# Notebook: a three-helix grip on a staphylococcal pathogenicity island protein

## The surface under the binder

The binder covers a mostly helical face of the target. Its middle is greasy and aromatic, built from tyrosine, leucine and phenylalanine. Charged side chains surround it, and a nearby loop offers an asparagine and a glycine. The target is a pathogenicity island protein from Staphylococcus, and the binder is a small helical protein. Structures and outcomes alike come from computer prediction; nothing here has been measured in an assay.

Target sequence: MNIKRVKHCLYYREAKITEYALLTEFSPQFINSKIKGIKLQIEAMYYLNISHSSSSDVFGFVSVSYPLEKLVIHILEEKAKLNAYIKRSSKKLALFKEVVKGYTPSEQKEIMYYIRSNGAAVDSELINRLRCDLYKAIHSHKVGVKV

Starting binder, the first reference: GDDDDDDDDEFELSDEEREKIFLKMKRLKRKYGKKGFMKILIALIKESASNGKLQRLFYQLFQLFFPDIPYITLQALLS

A model of the two together, with the target as the first chain:
């Protein structure tokens, strides 16, 4: 069974969250950076589309095939995706805080260092336990009493 | 199910693939340091332009490892 420990983690990956998921879904720093980036992308989409719709060959622009209502709908869809991401991220951060409360103050410091350092090596058993505890909390919360 | 409905399955790498690449990126950062790793990751973003799934992962990895670099600055570096 010890030889299969790495294979067991890969085979039962859904029984604990990945390190990538831990660092991208439960890090306030990463989440805030992603929100800022999406907001800038939405802003650029609006200005780029307006700019292209006014282009023409030799001042004889034929017609812009992108009416304003389609642009507005597309931007509203992207804003809705951002709002959904913000809501999901808030729930995940709250869940993370709840799970981490069960750890000792020393363990909490190591966990916060791991998050802020984007996965620097710390006690690997501690991080594996956190990944399992988060997996359990996510699935218990998602299905309610059934889990 | 609304958070994983349509877009992620068709155009995203699996969790296993993302984890494998992330672990490789950590090793590269240890080997080449922060500045060397940044150059490597910028090159990977450029080289993956024909593979949207992979390129999006490299963009997210850049955002993860270099959170203080604005997207506009990254676009200038990709020029």
């Amino acid at each position: 069974m010890n030889i299969k420990r790495v294979k067991h983690c890969l085979y039962y990956r859904e029984a604990k969250i990945t390190e990538y998921a831990l660092l991208t879904e439960f890090s306030p720093q990463f989440i805030n950076s992603k929100i800022k980036g999406i907001k800038l992308q939405i802003e650029a989409m609006y200005y780029l589309n307006i700019s292209h719709s006014s282009s023409s060959d030799v001042f004889g622009f034929v017609s812009v095939s992108y009416p304003l209502e389609k642009l507005v709908i597309h931007i509203l869809e992207e804003k809705a995706k951002l709002n959904a991401y913000i809501k999901r991220s808030s729930k995940k951060l709250a869940l993370f805080k709840e799970v981490v409360k069960g750890y000792t103050p020393s363990e909490q410091k190591e966990i916060m260092y791991y998050i802020r350092s984007n996965g620097a090596a710390v006690d690997s058993e501690l991080i594996n336990r956190l990944r399992c505890d988060l997996y359990k909390a996510i699935h218990s919360h998602k299905v309610g009493v059934k889990v | 199910g609304d958070d994983d409905d349509d877009d992620d399955d068709e155009f995203e790498l699996s969790d296993e693939e993302r984890e494998k690449i992330f672990l490789k990126m950590k090793r590269l950062k240890r080997k080449y340091g922060k500045k060397g790793f940044m150059k490597i990751l910028i090159a990977l973003i450029k080289e993956s332009a024909s593979n949207g799934k992979l390129q999006r992962l490299f963009y997210q990895l850049f955002q993860l490892f270099f959170p203080d670099i604005p997207y506009i600055t990254l676009q200038a570096l990709l020029s």

In the starting model, the binder's helix 1 sets F22 against the target's E19, Y20 and L23, while its K26 pairs with the target's E19. Helix 3 lays L57 and L61 on Y20, L64 on L23, F30 and N118, and F65 on N118. Q60 and Q63 reach K34, and Q63 also hydrogen-bonds to S33. In the N-terminal loop, the binder's D3 lies against R88.

## Helix 3 and helix 1 around Y20

Mutant L61V/F65Y changes two helix 3 residues. It ranks far lower than the reference. In the reference, L61 covers the target's Y20 and F65 covers N118; the mutant has no reliable placement for either. Valine is smaller than leucine, and tyrosine adds a polar hydroxyl, so either edit could disturb a close fit. The pair can't be separated here. The reference stays.

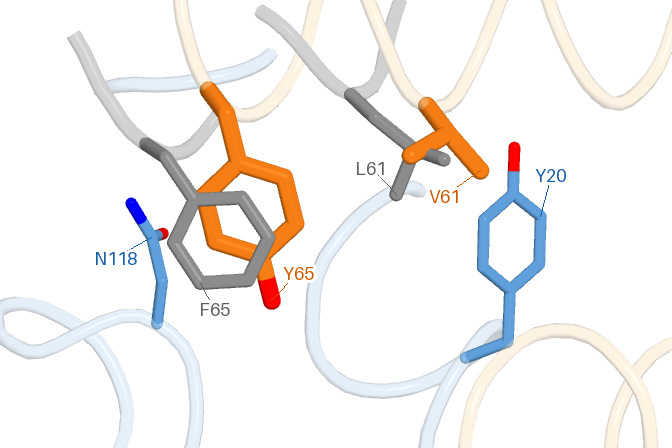
L61V and F65Y beside the target's Y20 and N118, with old side chains gray, new ones orange and target residues blue. Dashes in these pictures mark polar contacts in a single prediction; the text counts only contacts that most of the models share.

Mutant E16Q/F22L alters helix 1. Its predicted affinity is much lower. E16 has no steady partner on the target, whereas F22 lies over the target's E19, Y20 and L23. Leucine keeps the grease but loses the aromatic ring, a plausible cost beside Y20. Since E16Q came along, that remains a suspicion. The reference is unchanged.

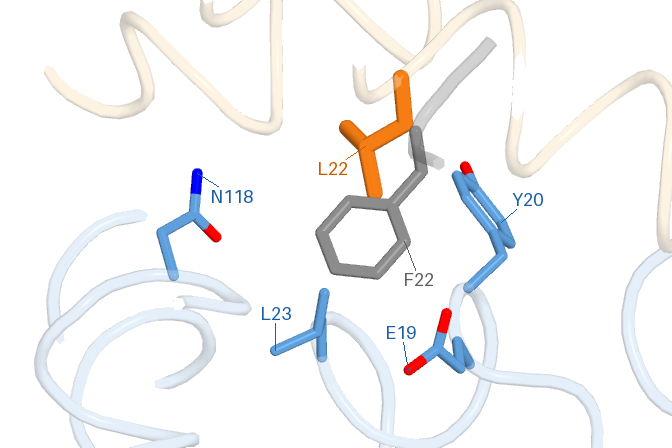
F22L near the target's E19, Y20, L23 and N118.

Mutant E19D shortens one acidic side chain in helix 1. It is predicted to bind more weakly. The binder's E19 touches the target's T18 and E19 and hydrogen-bonds to the backbone of the target's E19 and Y20. Aspartate has the same charge but less reach, which probably makes those bonds harder to keep. The binder's E19 is retained.

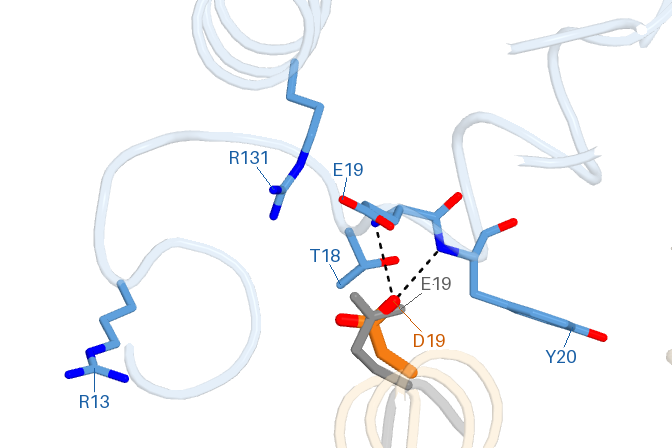
E19D near the target's R13, T18, E19, Y20 and R131.

## The start of helix 1 and the N-terminal loop

Mutant E16L swaps an acid for a greasy side chain. Predicted affinity is essentially level with the reference. Neither E16 nor L16 has a steady contact with the target, which fits the flat result, although the pose shifts. The edit isn't carried forward.

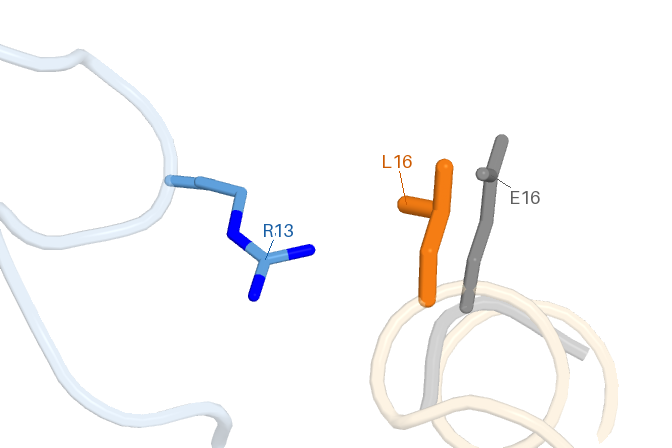
E16L, with the target's R13 nearby.

Mutant D3N/D15L removes two negative charges from the binder. It ranks far lower. D3 lies against the target's R88, and D15 only grazes T18. Losing the acid at 3 would weaken any attraction to the positive R88, but the two edits came together and their shares are unknown. Both aspartates stay.

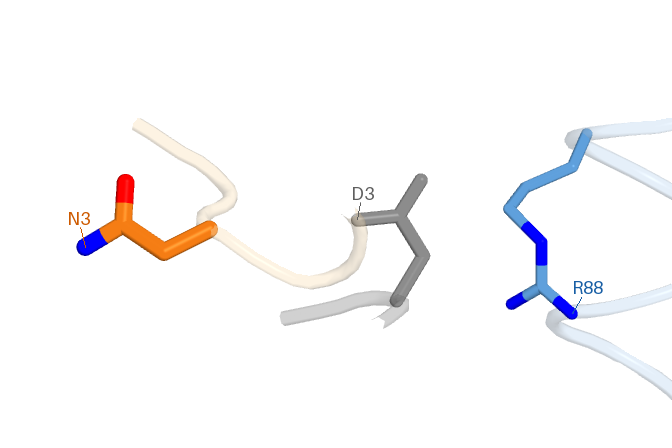
D3N by the target's R88, with the mutant laid onto the earlier design's pose.

## E19, Q63 and K26

Mutant E19D/Q63F joins the shorter acid in helix 1 to an aromatic in helix 3. Predicted affinity falls. Q63 touches the target's F30 and K34 and hydrogen-bonds to S33, through both its side chain and its backbone; phenylalanine's side chain can't make such bonds. E19D also ranks lower by itself, however, so this result says little about Q63F. The reference holds.

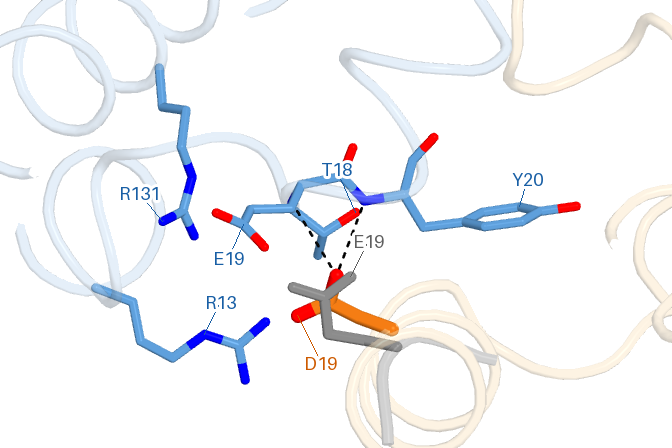
E19D near the target's R13, T18, E19, Y20 and R131.

Mutant K26F replaces a positive side chain with an aromatic one. It is predicted to bind far more weakly. K26 forms a salt bridge with the target's E19 and hydrogen-bonds to the backbone of G119. Phenylalanine can do neither, which likely accounts for much of the drop. K26 stays.

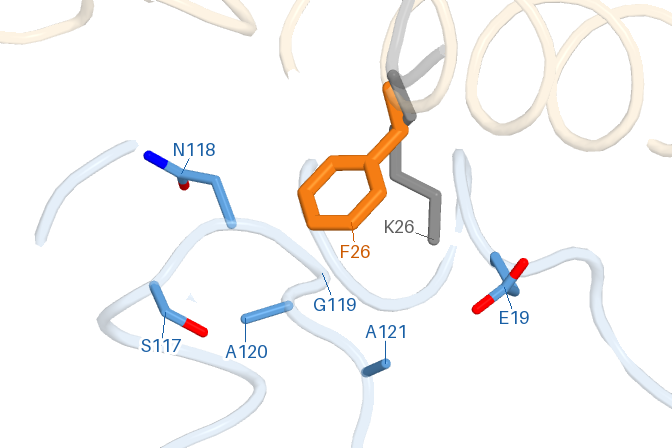
K26F near the target's E19 and its loop from S117 to A121, with the mutant laid onto the earlier design's pose.

## The acidic tail and the helix 3 contact with N118

Mutant D7T takes one charge out of the N-terminal loop. It ranks about even with the reference. Neither D7 nor T7 holds a steady contact with the target, in keeping with the small effect, though the pose moves. The reference keeps D7.

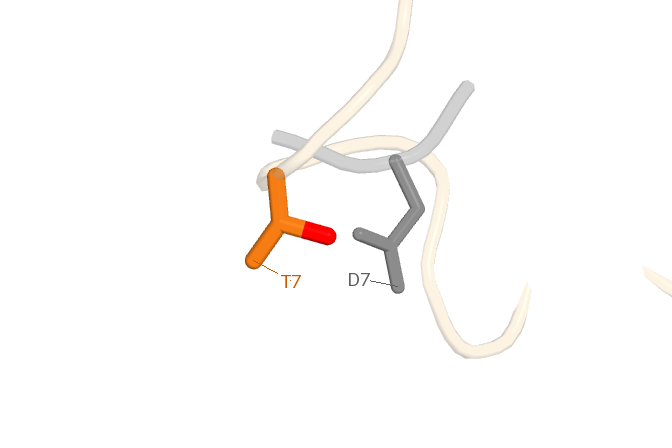
D7T, with the old binder laid onto the new pose and no target residue close enough to be drawn.

Mutant L64V trims a greasy side chain in helix 3. Predicted affinity drops sharply. L64 sits against the target's L23, F30 and N118, and its backbone hydrogen-bonds to N118. Valine is still greasy but smaller, so it probably fills this spot less well. L64 remains.

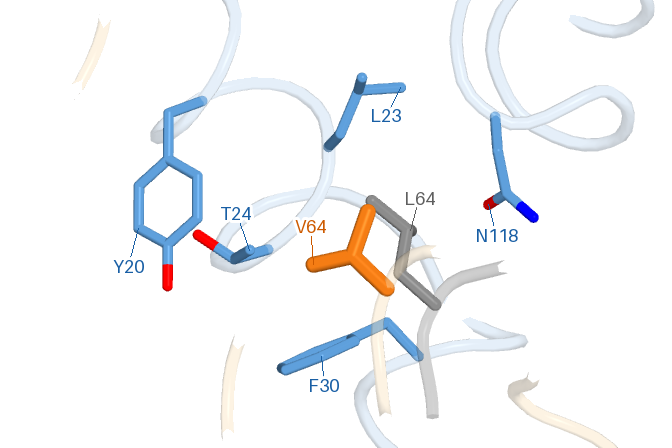
L64V among the target's Y20, L23, T24, F30 and N118.

Mutant Q63R puts a positive side chain in helix 3. It is predicted to bind more tightly, and it becomes the new reference. R63 lies on the target's F30, S33 and K34, but the hydrogen bonds Q63 made to S33 are gone. Arginine beside a lysine is no obvious charge match, so the contacts don't explain the gain. Q63R is carried forward.

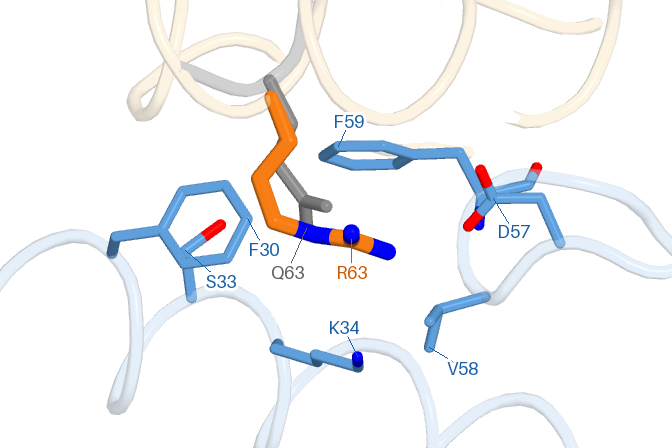
Q63R near the target's F30, S33, K34, D57, V58 and F59.

Mutant F65V gives up an aromatic ring at the end of helix 3. Its predicted affinity is far lower than that of the Q63R reference. F65 rests on the target's N118, and valine offers much less surface to cover it, a likely part of the loss. F65 is kept.

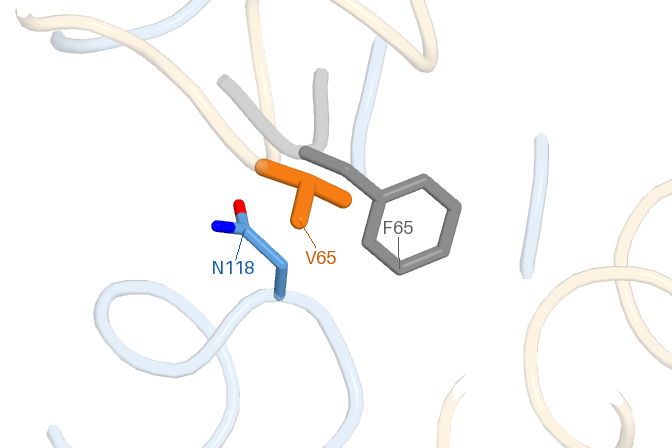
F65V beside the target's N118, with the mutant laid onto the earlier design's pose.

## The aromatic of helix 1 and its neighbors

Mutant F22V/F62L shrinks two aromatics. It ranks far below the reference. F22 covers the target's E19, Y20 and L23, while F62 has no steady contact with the target. Loss of bulk at 22 is a reasonable suspect, but F62L could also matter, perhaps within the binder itself. Neither edit is kept.

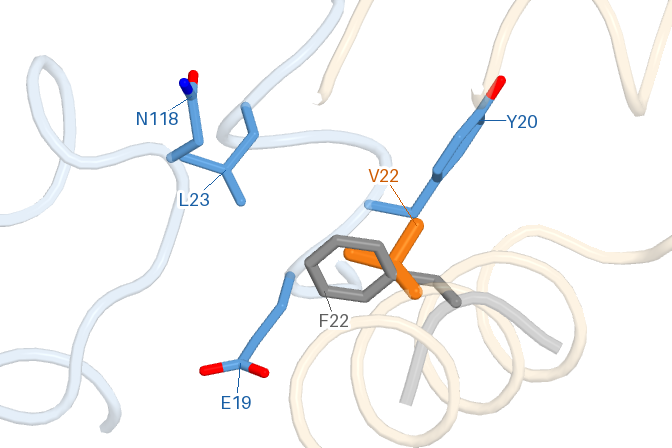
F22V near the target's E19, Y20, L23 and N118, with the mutant laid onto the earlier design's pose.

Mutant L57M trades one greasy side chain for another in helix 3. Predicted affinity hardly changes. M57 still rests on the target's Y20, as L57 does, although the pose shifts and L61 loses its own contact with Y20. The similar character of the two side chains may explain the near tie. The reference keeps L57.

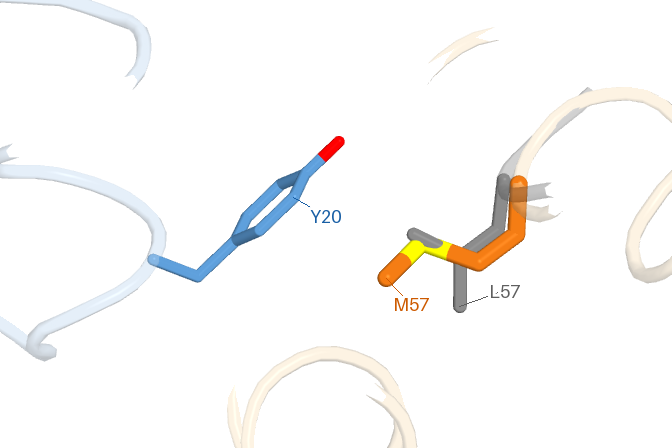
L57M against the target's Y20.

Mutant R63K/Y71S edits helices 3 and 4. It is predicted to bind much more weakly. R63 touches the target's F30, S33 and K34, while Y71 has no steady contact in this reference. Lysine keeps the positive charge, so charge alone can't account for the drop; serine is far smaller than tyrosine. Which edit does the harm is unresolved. R63 and Y71 stay.

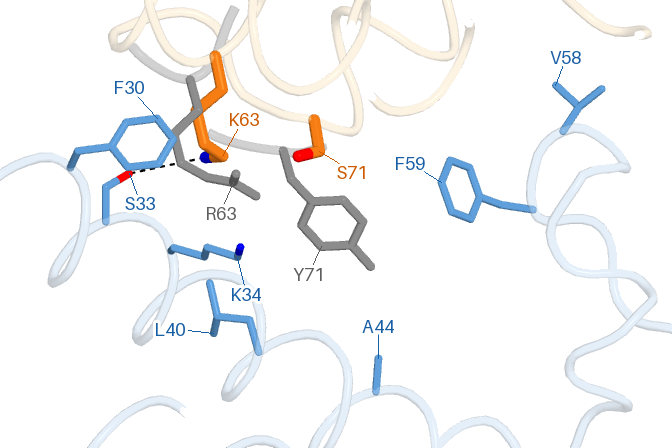
R63K and Y71S near the target's F30, S33, K34, L40, A44, V58 and F59.

Mutant R18H/F22I returns to helix 1. Predicted affinity is far lower. R18 lies on the target's Y20, and F22 covers E19, Y20 and L23. Histidine is shorter than arginine, and isoleucine has no aromatic ring, so both contacts could suffer. The blame can't be divided. The reference is unchanged.

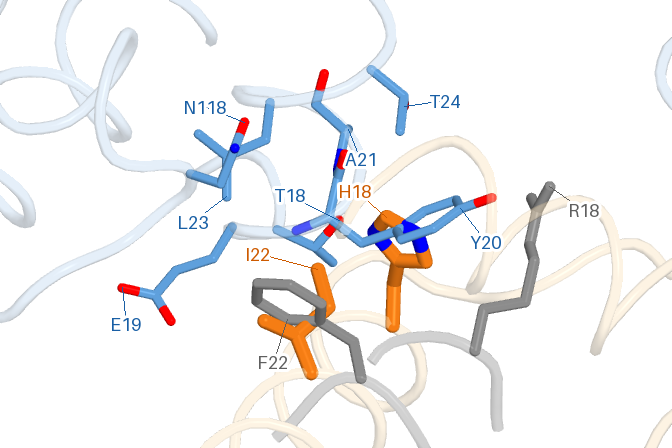
R18H and F22I near the target's T18, E19, Y20, A21, L23, T24 and N118.

## The loop end, position 26 and position 60

Mutant D2L/K26R edits the N-terminal loop and helix 1. It ranks higher and becomes the reference. L2 now lies on the target's F26, K92 and I138, where D2 had no steady contact. R26 keeps both the salt bridge with the target's E19 and the hydrogen bond to the backbone of G119. The new greasy contact may help, but neither edit was tried alone. Both are carried forward with Q63R.

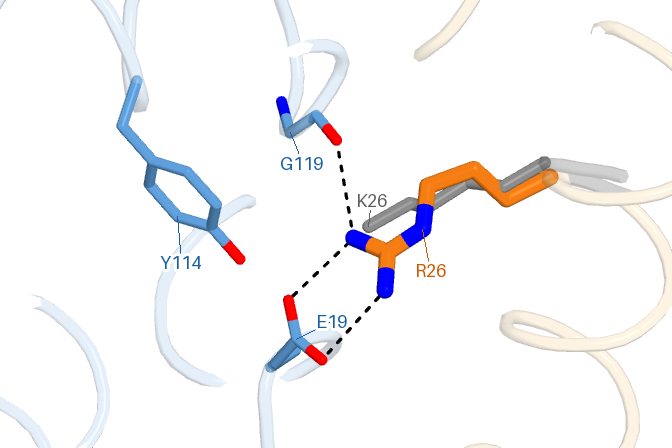
K26R near the target's E19, Y114 and G119.

Mutant Q60D gives helix 3 a new negative charge. It is predicted to bind far more tightly and becomes the reference. Q60 only brushes the target's Y20, F30 and K34; D60 rests on F30 and K34 and forms a salt bridge with K34. That opposite-charge pairing is a likely contributor. The pose also shifts: L64 gains contacts with Y20 and T24, while the binder's D15 comes close to the like-charged E25.

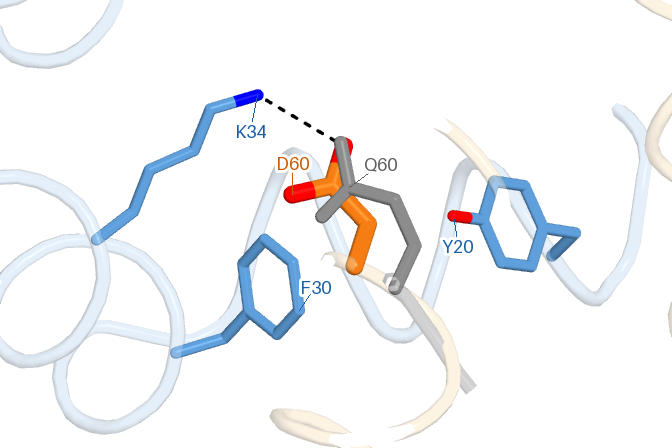
Q60D near the target's Y20, F30 and K34.

## The assembled interface

The best design overall is this last mutant, which carries D2L, K26R, Q60D and Q63R. Its predicted affinity is far higher than the starting binder's, and its modelled interface is confident.

Final binder: GLDDDDDDDEFELSDEEREKIFLKMRRLKRKYGKKGFMKILIALIKESASNGKLQRLFYDLFRLFFPDIPYITLQALLS

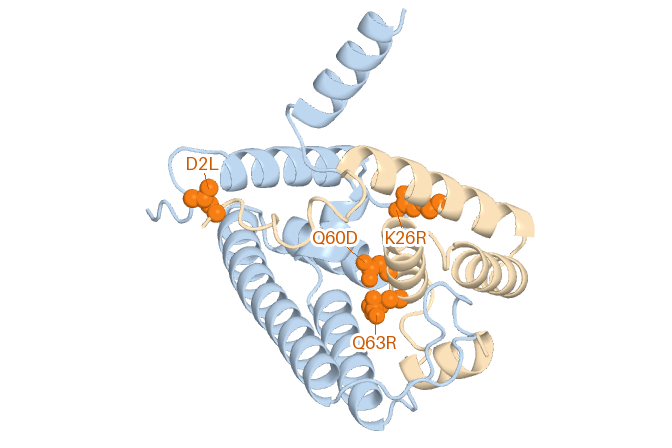
The whole final complex, target pale blue and binder pale orange, with the side chains that differ from the start as orange spheres.

## What this target wants from a binder

The predictions favor a greasy center. Leucine at 64 and phenylalanine at 65 each look important, since valine alone ranks far lower at either. Phenylalanine at 22 is probably similar: leucine, valine and isoleucine all accompany large drops, but always beside a second edit. Position 57 is more tolerant, accepting leucine or methionine against Y20.

Around that center, charge and reach matter. Position 26 favors a positive side chain facing the target's E19; lysine and arginine both make the pairing, and phenylalanine loses it. Position 19 favors glutamate over the shorter aspartate. Position 60 favors an acid facing K34. Arginine at 63 ranks above glutamine, for reasons the contacts leave open.

At the edges, the evidence is thinner. The final model pairs the binder's D7 with R88 and hydrogen-bonds Y71 to Q41. D7T made little difference in the starting design, but it wasn't retested in this pose. L2 has no listed contact in the final model, so its value is uncertain.

The predictions advise against trimming the greasy side chains at 64 and 65, placing an aromatic at 26, or shortening the acid at 19.